Interviewer: The target is the lipopolysaccharide export system protein LptA from Halioglobus sp.

Target sequence: MKSLAATLVLSMSFAATLAQALPGDRDKPMRITADKAERDDVNGVTIYRGNVVAIQGTLKLESEKLTIYVIDDQANKIVAEGNPAKMQQRPELDKAMVFARASVITYYRSEERVHLQTDGYVEQDGSVVNGDSIDYFIEKQLTKATSDPNRKDDRVVVVIPPSELKEEKNSGATESE

Starting minibinder: SLKELIEEARKMVEEIYEEIKEEGERFEVEDFNISPIKAKGGKEEVRVLVVIRNIDTNQRTVYLFRVSPSSSEALSSN

All structures and binding effects discussed here are predictions, not measurements.

What do the binder mutations T61->L and L75->M do?

Designer: They are predicted to be damaging. Binder T61, in strand 3, hydrogen-bonds to target T146 and rests against target K144, while L75, in helix 2, touches target A16. Leucine cannot make that hydrogen bond, but this design has no reliable modelled pose, so the cause is uncertain.

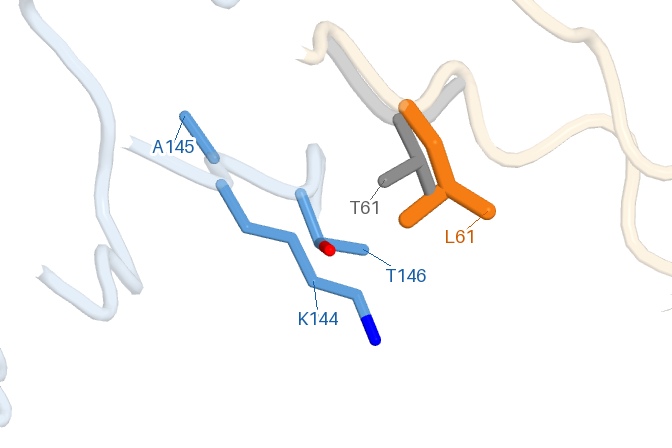
T61->L laid onto the earlier pose near target K144, A145 and T146, with the old side chain gray, the new one orange and target residues blue. The close-ups each come from a single predicted structure, whose polar contacts are dashed; the text counts only contacts that most of the models share.

Interviewer: What about R10->M in helix 1 with I55->A in a loop?

Designer: Both are predicted to be tolerated. Methionine gives up binder R10's salt bridge to target E168, which suggests the bridge is dispensable. Position 55 makes no lasting contact either way. The starting design remains the current lead.

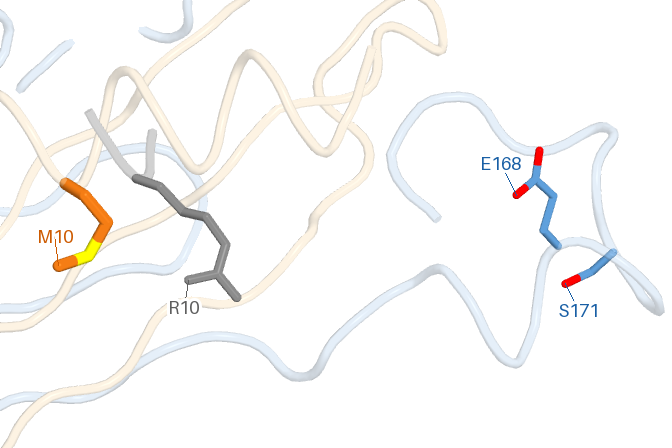
R10->M near target E168 and S171.

Interviewer: And Y17->H in helix 1 with R66->H in strand 3?

Designer: Predicted affinity is essentially unchanged, so neither is kept. The shorter histidine loses binder R66's salt bridge to target D125 and only grazes target Q124 and Q141. The pose shifts, and new contacts with target K95 and V129 may compensate. Position 17 stays off the interface.

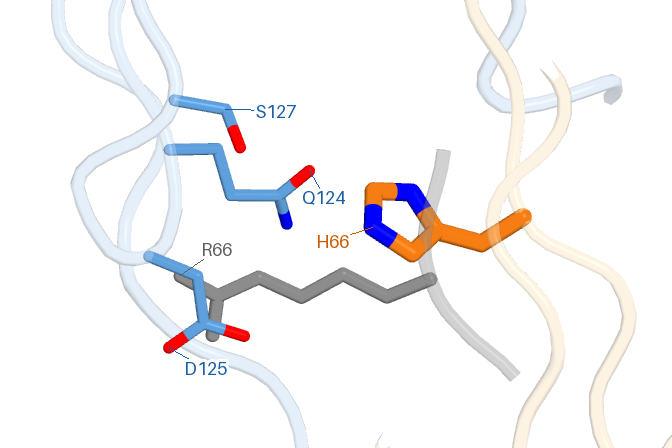
R66->H near target Q124, D125 and S127.

Interviewer: How does F27->Y in strand 1 fare with K43->N in strand 2?

Designer: The pair is predicted to be tolerated, and the current lead stands. Binder K43 pairs with target D94 but also sits near the positive target K95, so asparagine may remove an attraction and a repulsion together. Neither residue at 27 engages the target.

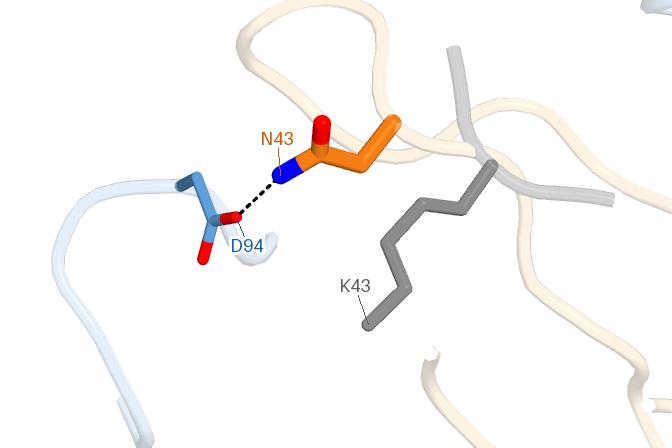
K43->N near target D94.

Interviewer: What happens with K40->Y in strand 1 and L64->Y in strand 3?

Designer: They are expected to enhance affinity, and this design becomes the current lead. Binder K40 has no stable contact, whereas Y40 lies against the target's D94, K95 and A96 loop, and its backbone hydrogen-bonds to target D125. Binder Y64 keeps leucine's backbone pairing with target T143, trades contact with target I160 for V129, and hydrogen-bonds to target S127. A broad ring with a polar tip plausibly suits these partly polar surfaces, though neither mutation can take sole credit.

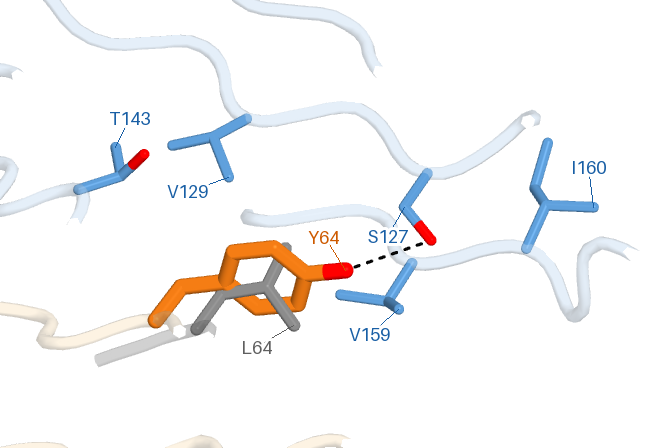
L64->Y near target S127, V129, T143, V159 and I160.

Interviewer: What of Y40->E with the loop mutation S70->K?

Designer: Predicted affinity is lower. Glutamate only brushes the target loop that the tyrosine covers, and brings negative charge near target D94 and D125. Binder position 70 has no lasting contact before or after, so the lost ring is the likelier cause.

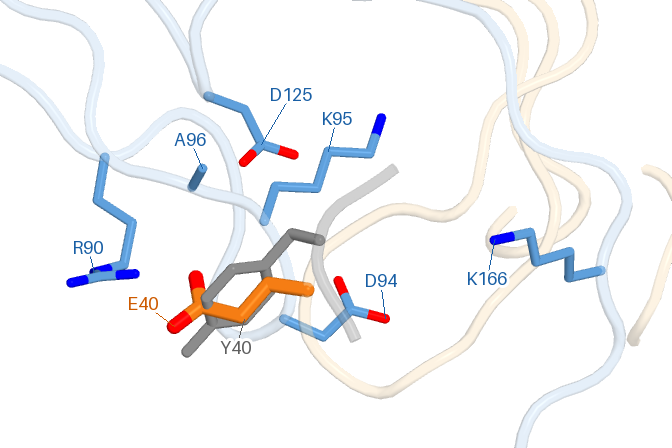
Y40->E near target R90, D94, K95, A96 and D125.

Interviewer: And N58->G with F65->V, both in strand 3?

Designer: These are predicted to boost binding, and both join the current lead. Glycine drops a faint contact with target P149, while valine still meets target L142, as phenylalanine does. The pose shifts, and binder R66 gains backbone pairing with target Q141. Valine favors strands and may let this one settle more closely against the target's.

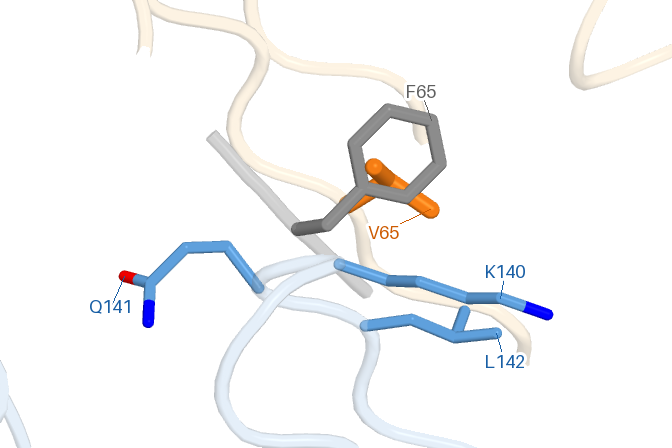
F65->V near target K140, Q141 and L142.

Interviewer: How about P36->E in strand 1 and S71->Q in helix 2?

Designer: That combination is expected to reduce affinity. Binder P36 has no stable contact, and glutamate just skims target S163 and E164. Position 71 exchanges a faint touch on target D94 for others on target A21 and E92. Such marginal contacts do not explain the loss.

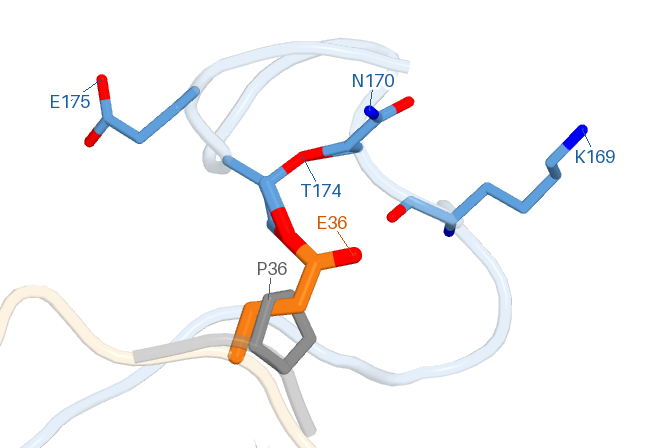
P36->E near target K169, N170, T174 and E175, with the old binder laid onto the new pose.

Interviewer: What follows from I37->V in strand 1 and R60->K in strand 3?

Designer: Predicted affinity is higher, making this the current lead. Binder V37 preserves isoleucine's contact with target E164. Binder R60 presses against target R155, a like charge, and lysine keeps the backbone bonds to target S147 without that encounter, possibly easing repulsion. Meanwhile binder R47 replaces R66 as the salt-bridge partner of target D125 and hydrogen-bonds to target S127.

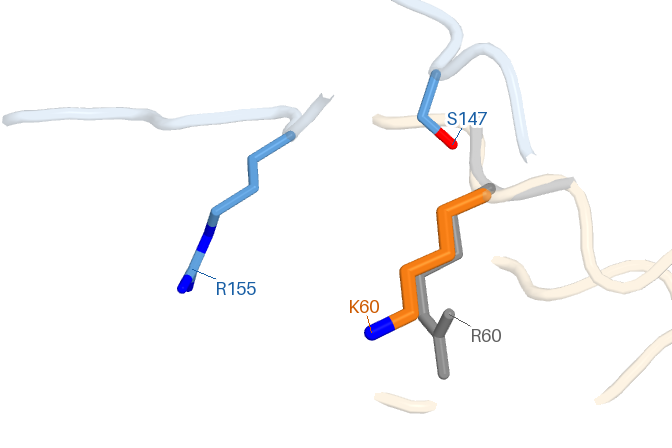
R60->K near target S147 and R155.

Interviewer: What is the effect of Y40->L with Y64->K?

Designer: They are predicted to diminish binding sharply. Binder L40 still covers the target loop but lacks the hydrogen bond that Y40 now makes to target R90. Binder K64 retains the bonds to target S127 and T143, yet loses the ring's contact with target V129, V158 and I160. Hydrogen bonding alone seems insufficient beside that hydrophobic patch, although both mutations may contribute.

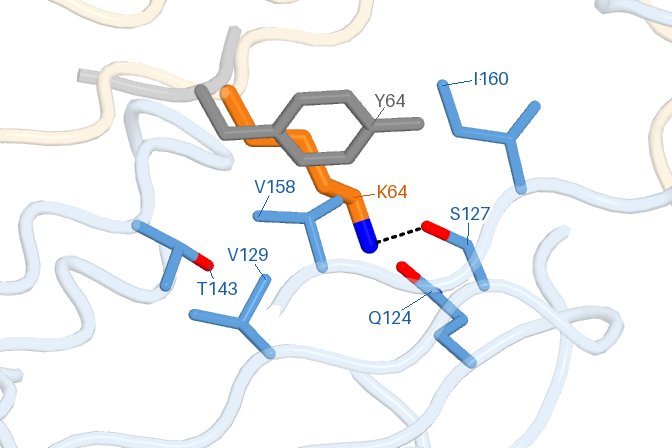
Y64->K near target Q124, S127, V129, T143, V158 and I160.

Interviewer: And A39->S in strand 1 with V65->A?

Designer: The pair is predicted to be damaging. Binder position 39 only grazes target D125 in either form. Alanine at 65 still reaches target L142, but offers less hydrophobic surface and favors strands less than valine. Binder R47 also loses its bonds to target D125 and S127, so the cause may be indirect.

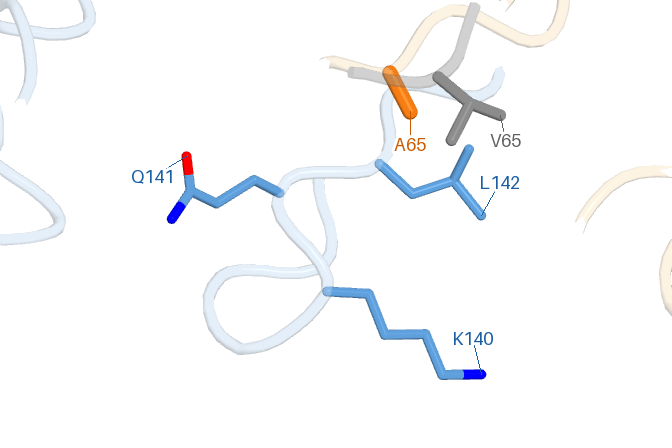
V65->A near target K140, Q141 and L142.

Interviewer: How do Y40->D and K43->M fare?

Designer: Predicted affinity is much lower. The short, acidic aspartate keeps none of binder Y40's contacts, and methionine cannot form K43's salt bridge to target D94. Both holds on that target loop go at once. Losing K43 is tolerated in the starting design, which points toward position 40, though the setting differs.

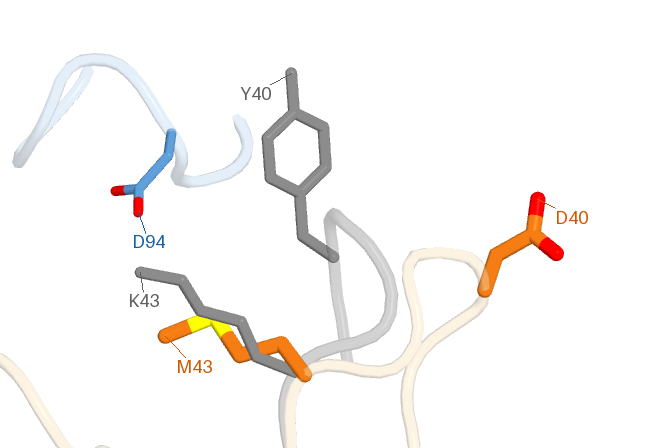
Y40->D and K43->M near target D94, with the old binder laid onto the new pose.

Interviewer: What about K43->W with K60->L?

Designer: This design is expected to reduce affinity greatly. Binder L60 maintains the backbone bonds to target S147, but tryptophan at 43 loses the salt bridge and scarcely reaches target D94. The pose shifts, and binder Y40 comes away from target D94, K95 and A96. The bulky neighbor may dislodge it, though an effect of leucine cannot be excluded.

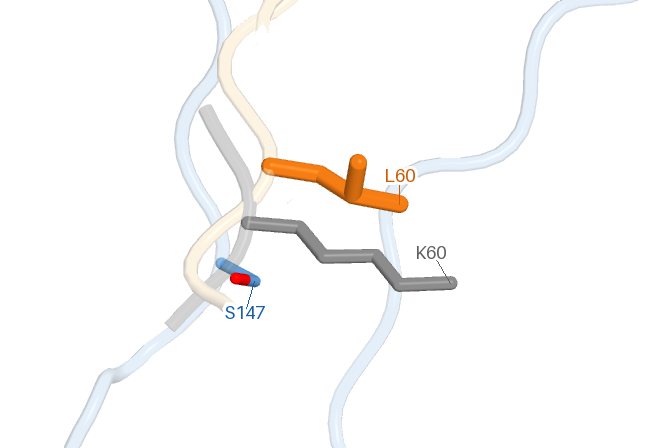
K60->L near target S147.

Interviewer: And S35->L in strand 1 with Y40->Q?

Designer: They are predicted to diminish binding. Leucine gives binder position 35 a new hydrophobic contact with target I160. Glutamine, however, loses the bonds to target R90 and D125 and only skims the loop. Since it is neutral, the trouble with replacing Y40 probably goes beyond charge.

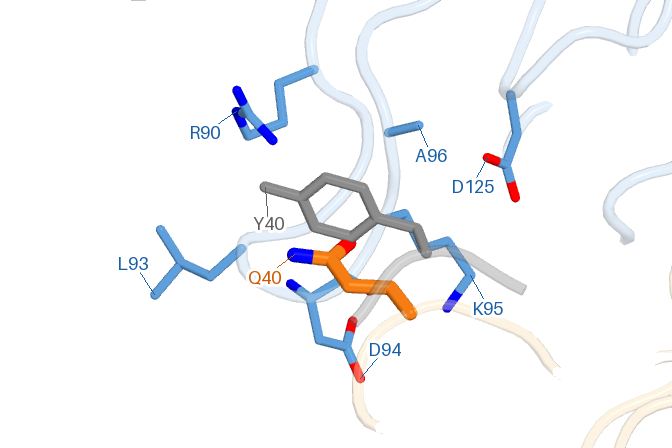
Y40->Q near target R90, L93, D94, K95, A96 and D125.

Interviewer: What if Y40->Q comes with Y64->V?

Designer: Predicted affinity is far lower. Binder Q40 again makes little contact. V64 keeps the backbone pairing with target T143 but reaches neither target S127 nor the hydrophobic patch. The drop exceeds that of the previous Q40 design, suggesting that Y64's side chain matters in its own right.

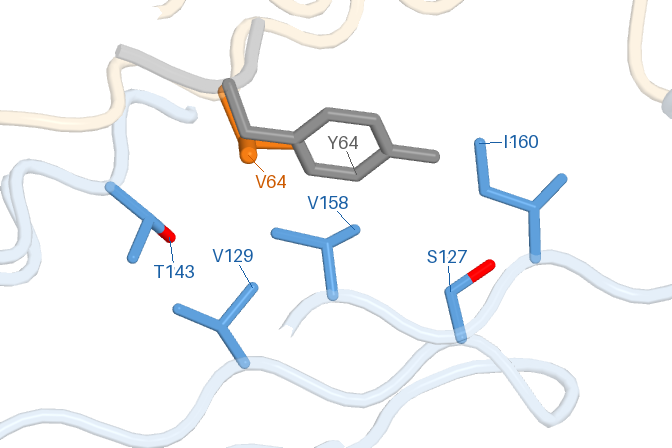
Y64->V near target S127, V129, T143, V158 and I160.

Interviewer: What comes of V62->A in strand 3 and A74->L in helix 2?

Designer: The pair is predicted to be advantageous and is carried into the current lead. Binder A62 keeps the backbone pairing with target A145 while giving up valine's contact with target V156. Position 74 has no lasting target contact either way. These contacts leave the gain unexplained.

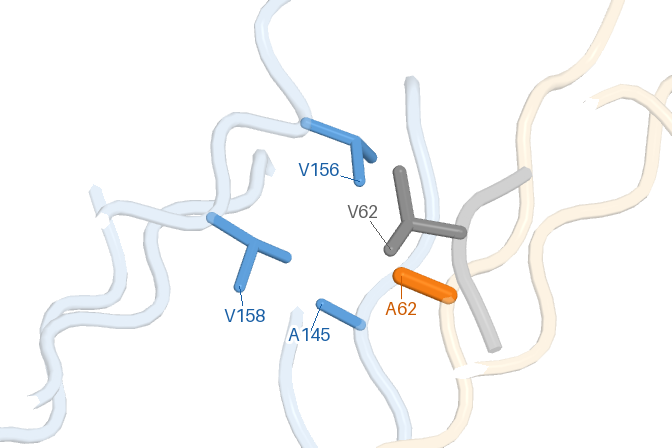
V62->A near target A145, V156 and V158.

Interviewer: How about V51->F in strand 2 with S76->N in helix 2?

Designer: They are expected to reduce affinity. Neither binder position engages the target before or after. Still, the pose shifts, breaking the salt bridges from binder E19 to target K144 and from binder R47 to target D125. The larger ring might disturb the binder's own packing.

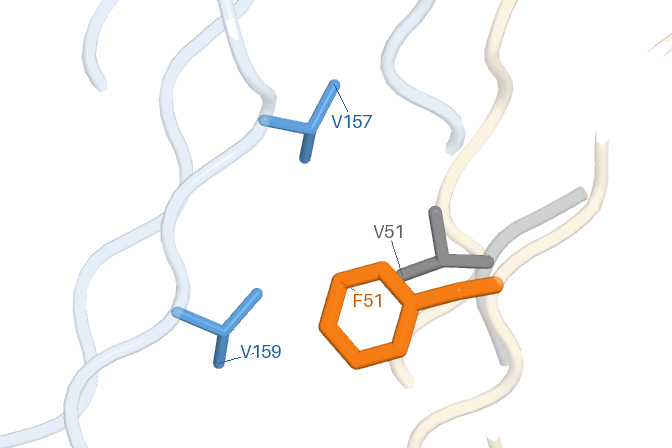
V51->F near target V157 and V159.

Interviewer: And V51->F with I20->E in helix 1?

Designer: That is predicted to be severely damaging, with no dependable pose to interpret. Neither original residue has a stable target contact. If binder I20 helps hold the helix against the sheet, a charge there could unsettle the fold, but that is conjecture.

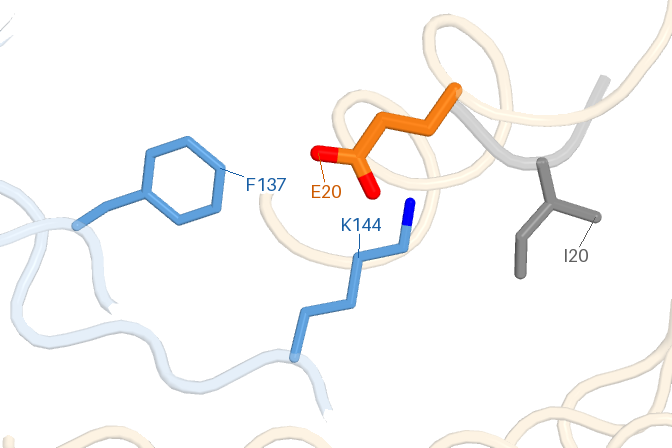
I20->E laid onto the earlier pose near target F137 and K144.

Interviewer: Which design comes out best overall?

Designer: The one combining I37->V, K40->Y, N58->G, R60->K, V62->A, L64->Y, F65->V and A74->L. Its predicted affinity is far higher than the starting design's, and its interface is modelled with confidence.

Final sequence: SLKELIEEARKMVEEIYEEIKEEGERFEVEDFNISPVKAYGGKEEVRVLVVIRNIDTGQKTAYYVRVSPSSSELLSSN

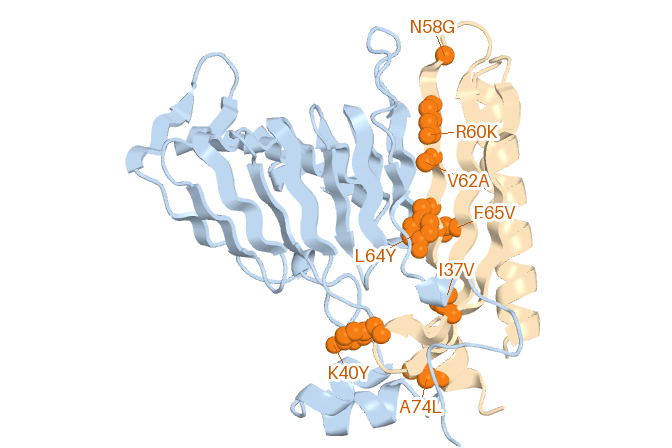
The final complex, with the target pale blue, the binder pale orange and side chains that differ from the start as orange spheres.

Interviewer: What does this target want from a binder?

Designer: The predictions favor a binder strand whose backbone at 60, 62, 64 and 66 pairs with target S147, A145, T143 and Q141. Along it, they favor lysine at 60, threonine at 61, alanine at 62 and valine at 65 against target L142. Tyrosines appear to anchor the interface, with binder Y64 reaching target S127 and V129, and binder Y40 covering the target's D94 to A96 loop and bonding to target R90. Around them, binder K43 pairs with target D94, R47 with target D125 and E164, and E19 and E23 with target K144.

The predictions argue against replacing either tyrosine with the nonaromatic residues tried, shrinking binder position 65 to alanine, adding bulk at 43 or 51, or placing a charge at 20. Because the mutations come in pairs, each single-position preference remains an inference.